The target was subunit O of the F(420)H(2) dehydrogenase from Methanosarcina mazei, and the binder was a 93-residue miniprotein.

Target sequence: MTDCDLCGKGIPTVIPVRTYPPLLRFAYPEGVWKGLCETCLDSAQKTYLEVNRNHTSCRRGKCSLCGSKTGVFSVELQIPDFSKGIVRKDVDVCYRCLKLVDEAYIRYKREQIEQDHEQGRIHGHEHVHPH

Starting binder: EIELIIENFKKESKDLKVSVTNIFPAKESGPENGYLVVFNLINSKGLEAELSVIYDKKKGEFEDIDVEEYKVLKKNYPEVAEKALKELKKRIQ

Co-folded model of the target and the binder:
Amino acid sequence: MTDCDLCGKGIPTVIPVRTYPPLLRFAYPEGVWKGLCETCLDSAQKTYLEVNRNHTSCRRGKCSLCGSKTGVFSVELQIPDFSKGIVRKDVDVCYRCLKLVDEAYIRYKREQIEQDHEQGRIHGHEHVHPH
Amino acid sequence: EIELIIENFKKESKDLKVSVTNIFPAKESGPENGYLVVFNLINSKGLEAELSVIYDKKKGEFEDIDVEEYKVLKKNYPEVAEKALKELKKRIQ
């Protein structure tokens, strides 16, 4: 069991997101791995698209993923709750981490499509085998 | 601690290329507004990194308190920070 780095829920498998302070990336290309559940990955990716489309205003804060004190955007999480169904919670994420989430989201969705295609599970998609 | 990180950064970041890729509005407490400026940094090995820093319109300068990485960049590579400021000023007026 691994905890999601945004909502804190324990799940069997998280989707990896590699984060960096920018200067440390040049010196430490390994970065710092974070893990997100699919729901939080989706929520953060949606926020990234909205920020780019709308030029959303940021505010000063601390990023929940990389810890940087910079401009952050509010990500609305949808957290399952046994008594209430879904609880909404806002967390702060910086633009760089939102972009890294989008990259991880695209990679994850591509891998899911390729895996389902090879296993005959996918509906309505046809792809050439990647290699 | 921080000194070791700076030494390693200098080894890997000798010929940085800097561009501004995005600018977003930034709200402040009080009546003043600023911008979140997104920098793309590319080292001599082609490794890319992004840095987001708030530009304070009233002070006419980038905020140092928001990101320790920007403080390291400004201290060790002032030409990069100065170039980024010039790019920002071109984009806003």

The site on the target comprised a hydrophobic patch at L23, L24 and F26, a second around V51, F73 and Y95, and exposed backbone at C58, with basic side chains at R59, R60, K69, R96 and K99. All structures and outcomes described here are computed predictions that have not been verified by measurement.

## Design 1: K27E+D66F

K27E+D66F in the binder was predicted to strengthen binding. Binder loop residue 66 gave up a backbone hydrogen bond to target K69, but its new ring reached beyond K69 and T70 to R60 and G61. Arginine and lysine offer long aliphatic stems as well as charge, which may suit an aromatic partner. Binder E27 left target S57 but kept the backbone bond to C58. Both edits entered the baseline, their separate contributions unresolved.

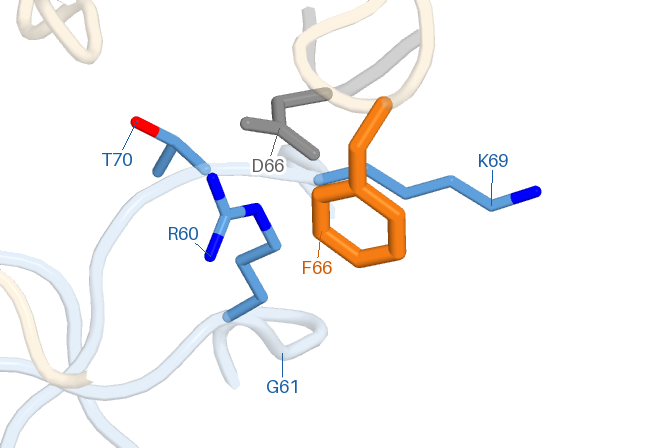
D66F, with the old side chain gray, the new one orange, and target R60, G61, K69 and T70 blue. Here and below, any dashes link polar atoms that lie close in one sampled model; a bond that most other predictions lack is treated as absent in the text.

## Design 2: F24I+E27Y

For F24I+E27Y, the computed verdict was neutral. On the binder's first strand, the smaller I24 lost target H55 but retained V51, F73 and Y95, while binder Y27 lay along target S57, C58 and R59. Loss and gain may have cancelled, and neither edit was kept.

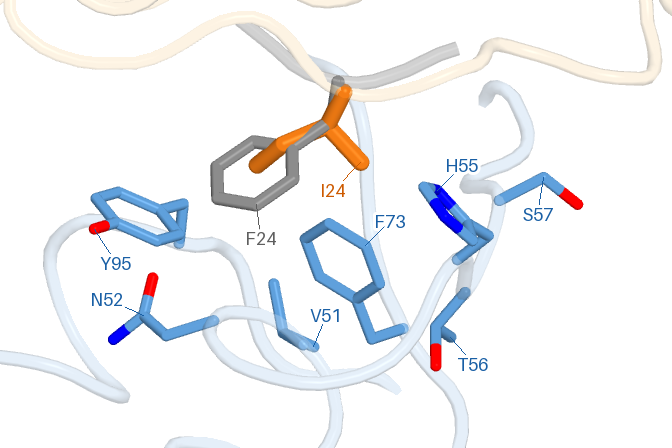
F24I among target V51, H55, F73 and Y95.

## Design 3: E28F+F66P

Our calculations indicated that E28F+F66P disfavored complex formation. Binder loop residue 28 exchanged its salt bridge to target R60 for simple packing. Binder P66 made a backbone hydrogen bond with target T70 but lost the ring's broad footprint. Either loss could have been responsible, and the baseline stood.

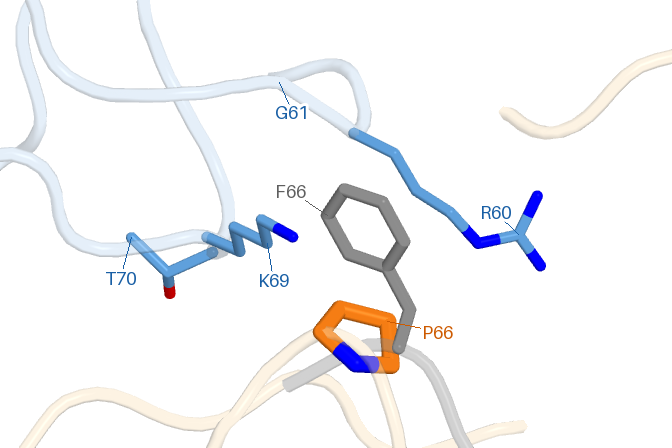
F66P beside target R60, G61, K69 and T70.

## Design 4: E28Q+F66Y

Our model suggested that E28Q+F66Y had little effect on recognition of the target. Binder Q28 hydrogen-bonded to target R60 in place of the salt bridge, and binder Y66 still rested against target R60 and K69. A polar partner and a ring apparently sufficed, though the pair was not adopted.

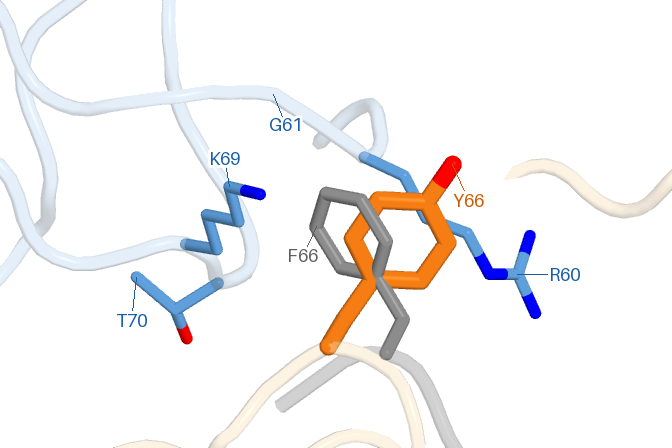
F66Y with target R60, G61, K69 and T70.

## Design 5: L47F+F66T

L47F+F66T was predicted to weaken binding greatly and was discarded. On the binder's third strand, residue 47 shifted from target F26 to P29. Binder T66 touched target R60 and bonded to the T70 backbone, but no longer covered G61 or K69. Disturbing two separate patches at once may explain the size of the drop.

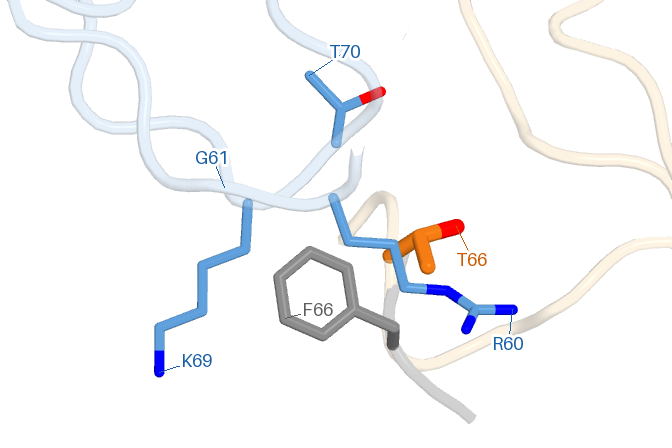
F66T near target R60, G61, K69 and T70.

## Design 6: N22K+F66D

For N22K+F66D, the modelled binding verdict was unfavorable. Binder N22, on the first strand, had leaned on target Y95, whereas lysine only grazed Y95 and N52. The restored binder D66 formed a salt bridge with target K69 but lost R60, G61 and T70. The new charge pair seemingly could not repay the lost packing, and the baseline remained.

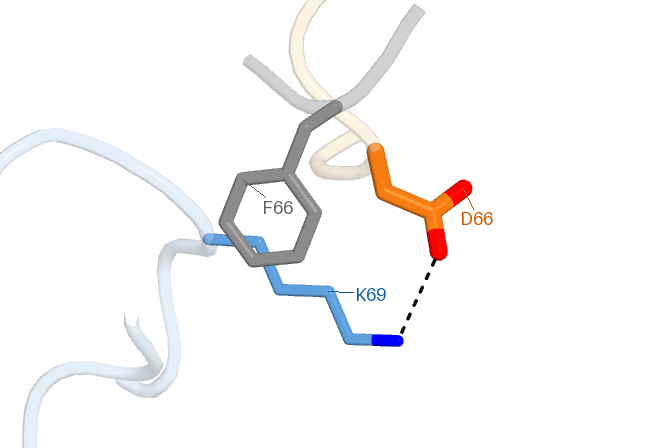
F66D and target K69, with the old binder superimposed on the new pose.

## Design 7: E50W+E69M

Our calculations indicated that E50W+E69M strongly disfavored complex formation. Binder E50, on the third strand, had engaged target R96 and formed a salt bridge with K99, while binder E69, in the second helix, had touched target P22. The new pose was too uncertain to interpret. Removing two acids beside a basic surface is a plausible cause, and both edits were dropped.

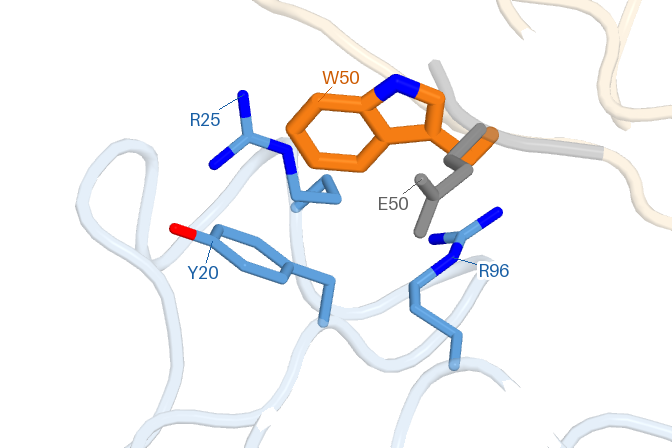
E50W with target Y20, R25 and R96, the old binder overlaid on the new pose.

## Design 8: P25E+E27Y

Our model suggested that P25E+E27Y hindered recognition of the target. Both binder positions kept their backbone bonds to target C58, but residue 25, on the first strand, lost its packing against target S57. Binder Y27 met target S57 and C58. Because E27Y had appeared in a neutral design, suspicion fell on P25E, though it was not isolated. Neither was kept.

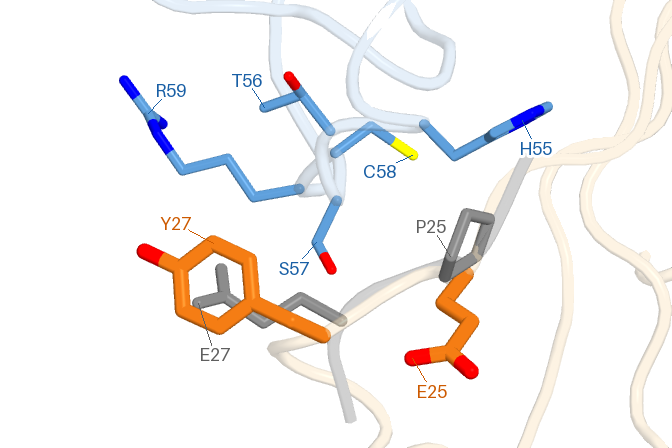
E27Y and P25E along target H55 through R59.

## Design 9: E12M+V53S

E12M+V53S was predicted to leave binding about as it was. M12 gave the binder's first helix a new contact with target F26, while binder strand residue 53 had no lasting target contact in either form. Hydrogen bonds from binder E48 and S52 to target R25 and T70 disappeared, perhaps offsetting the gain. The baseline was unchanged.

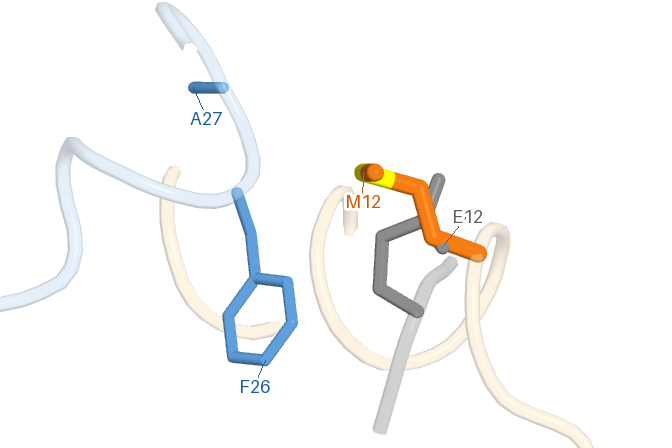
E12M next to target F26 and A27.

## Design 10: E63D+V67E

For E63D+V67E, the computed verdict was favorable. Both edits lay in the binder loop carrying F66. The shorter D63 preserved the salt bridge to target R60, and binder E67 added a hydrogen bond to target T70 while still packing against it. That bond may have helped, although other contacts shifted too, with binder E68 now meeting target K69. The pair joined the baseline.

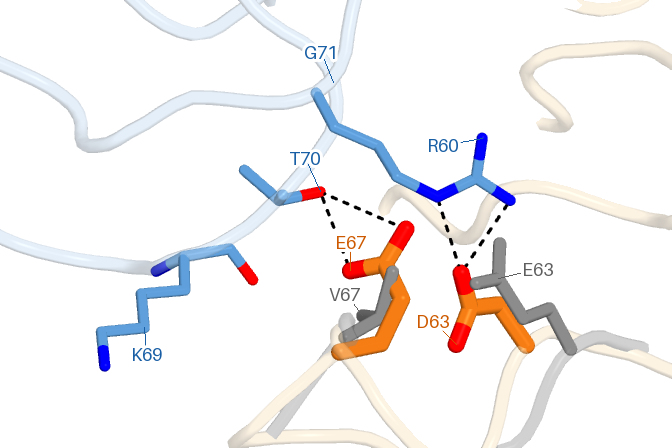
V67E and E63D with target R60, K69, T70 and G71.

## Design 11: P25T+E67N

Our calculations indicated that P25T+E67N was roughly neutral toward complex formation. Binder T25 lost target H55 but held S57 and the C58 backbone bond. Binder N67 kept the hydrogen bond to target T70 without the packing, suggesting that hydrogen bonding mattered more than charge there. Neither edit was carried forward.

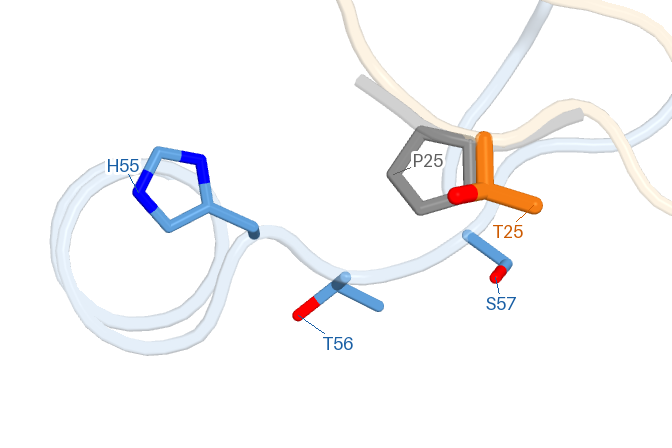
P25T beside target H55, T56 and S57.

## Design 12: N33D+A84L

Our model suggested that N33D+A84L enhanced recognition of the target. Neither binder position, 33 in a loop or 84 in the third helix, touched the target consistently before or after, so direct contacts did not explain the gain. Aspartate might have complemented the basic site at a distance, or leucine might have steadied the fold. Both entered the baseline.

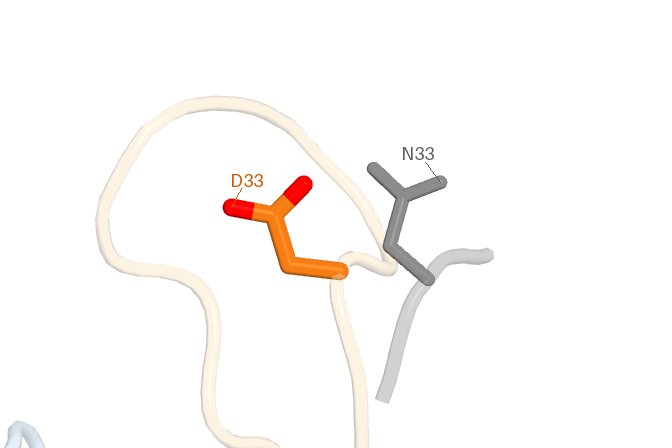
N33D, with no target residue near enough to draw.

## Design 13: P25E+A49V

P25E+A49V was predicted to weaken binding. Binder E25 kept the backbone bond to target C58 but lost the H55 contact and a hydrogen bond to S57. On the binder's third strand, V49 retained target R25 but lost F26. Both positions may prefer compact side chains, and the edits were set aside.

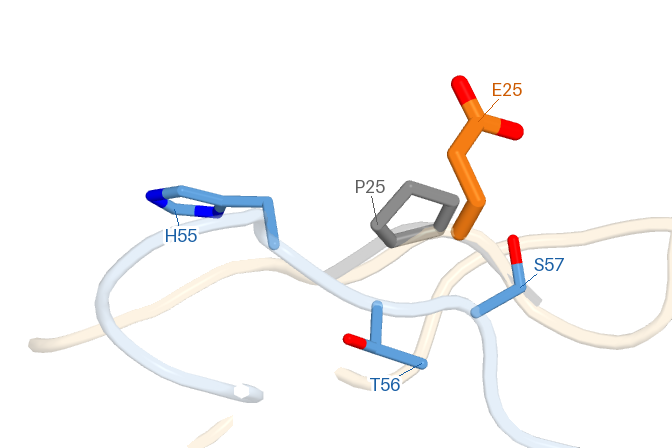
P25E alongside target H55, T56 and S57.

## Design 14: L16I+F66E

For L16I+F66E, the predicted binding verdict was unfavorable. Binder loop residue 16 came away from target F26, and binder E66 merely brushed target R60 and K69 despite its complementary charge. An acid again seemed a poor substitute for the ring, though L16I may have shared the cost. The baseline held.

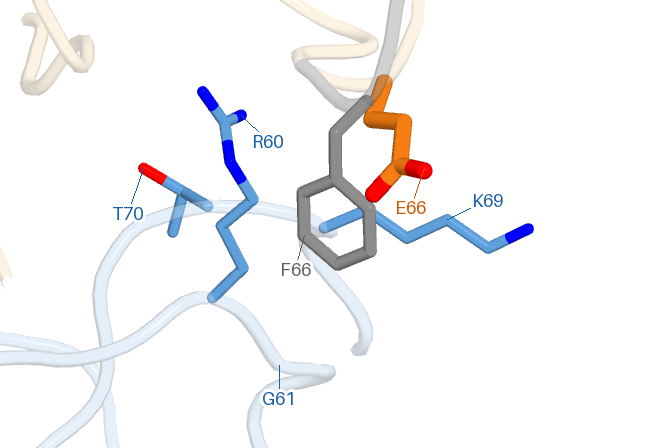
F66E with target R60, G61, K69 and T70.

## Design 15: F24Y+E28Y

Our calculations indicated that F24Y+E28Y disfavored complex formation. Binder Y24 preserved the ring's contacts and added hydrogen bonds to target N52 and Y95. Binder Y28 stayed against target R60 but lost the salt bridge and the contact with R59. Those losses, or the cost of burying a hydroxyl at binder position 24, may have outweighed the new bonds. Neither edit was retained.

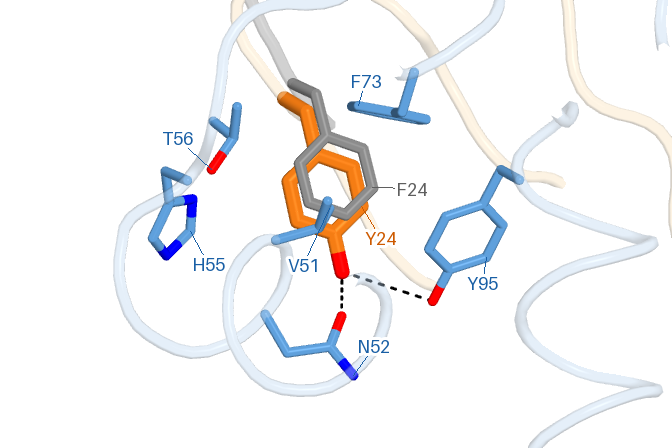
F24Y among target V51, N52, H55, F73 and Y95.

## The final binder

Design 12 was the best overall, carrying K27E+N33D+E63D+D66F+V67E+A84L. It was predicted to be far better than the start, with a confidently modelled interface.

Final sequence: EIELIIENFKKESKDLKVSVTNIFPAEESGPEDGYLVVFNLINSKGLEAELSVIYDKKKGEFDDIFEEEYKVLKKNYPEVAEKLLKELKKRIQ

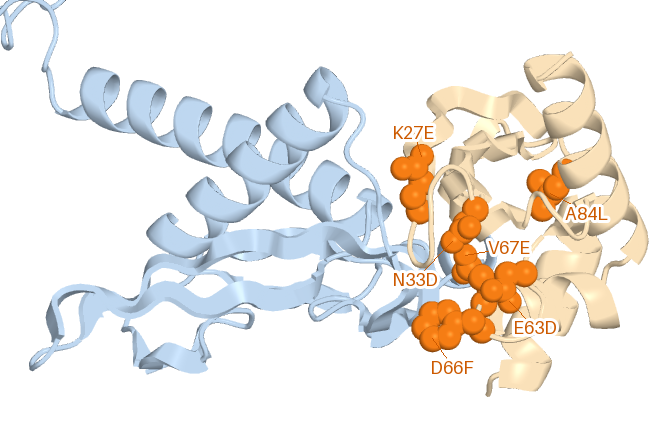
The final complex, with the target pale blue, the binder pale orange and side chains that differ from the start as orange spheres.

## What this target wants

Since edits always came in pairs, preferences at single positions are inferences. The predictions most consistently favored an aromatic ring at binder position 66, lying against target R60 and K69. Around it they favored polar partners: an acid at binder 63 and glutamate or glutamine at binder 28 for target R60, and a hydrogen-bonding side chain at binder 67 for target T70.

Elsewhere they favored phenylalanine or isoleucine at binder 24 against target V51 and Y95, and proline or threonine at binder 25, pairing with the target backbone at C58. The best model also surrounded target F26 with binder F9, L16, L41, L47 and A49, and kept binder E50 and E69 opposite target K99 and R96.

The predictions argued against nonaromatic residues at binder 66, glutamate at 25, aromatics at 28, and replacing the acids at 50 and 69 together. Designs that pulled a binder side chain off target F26 also fared worse.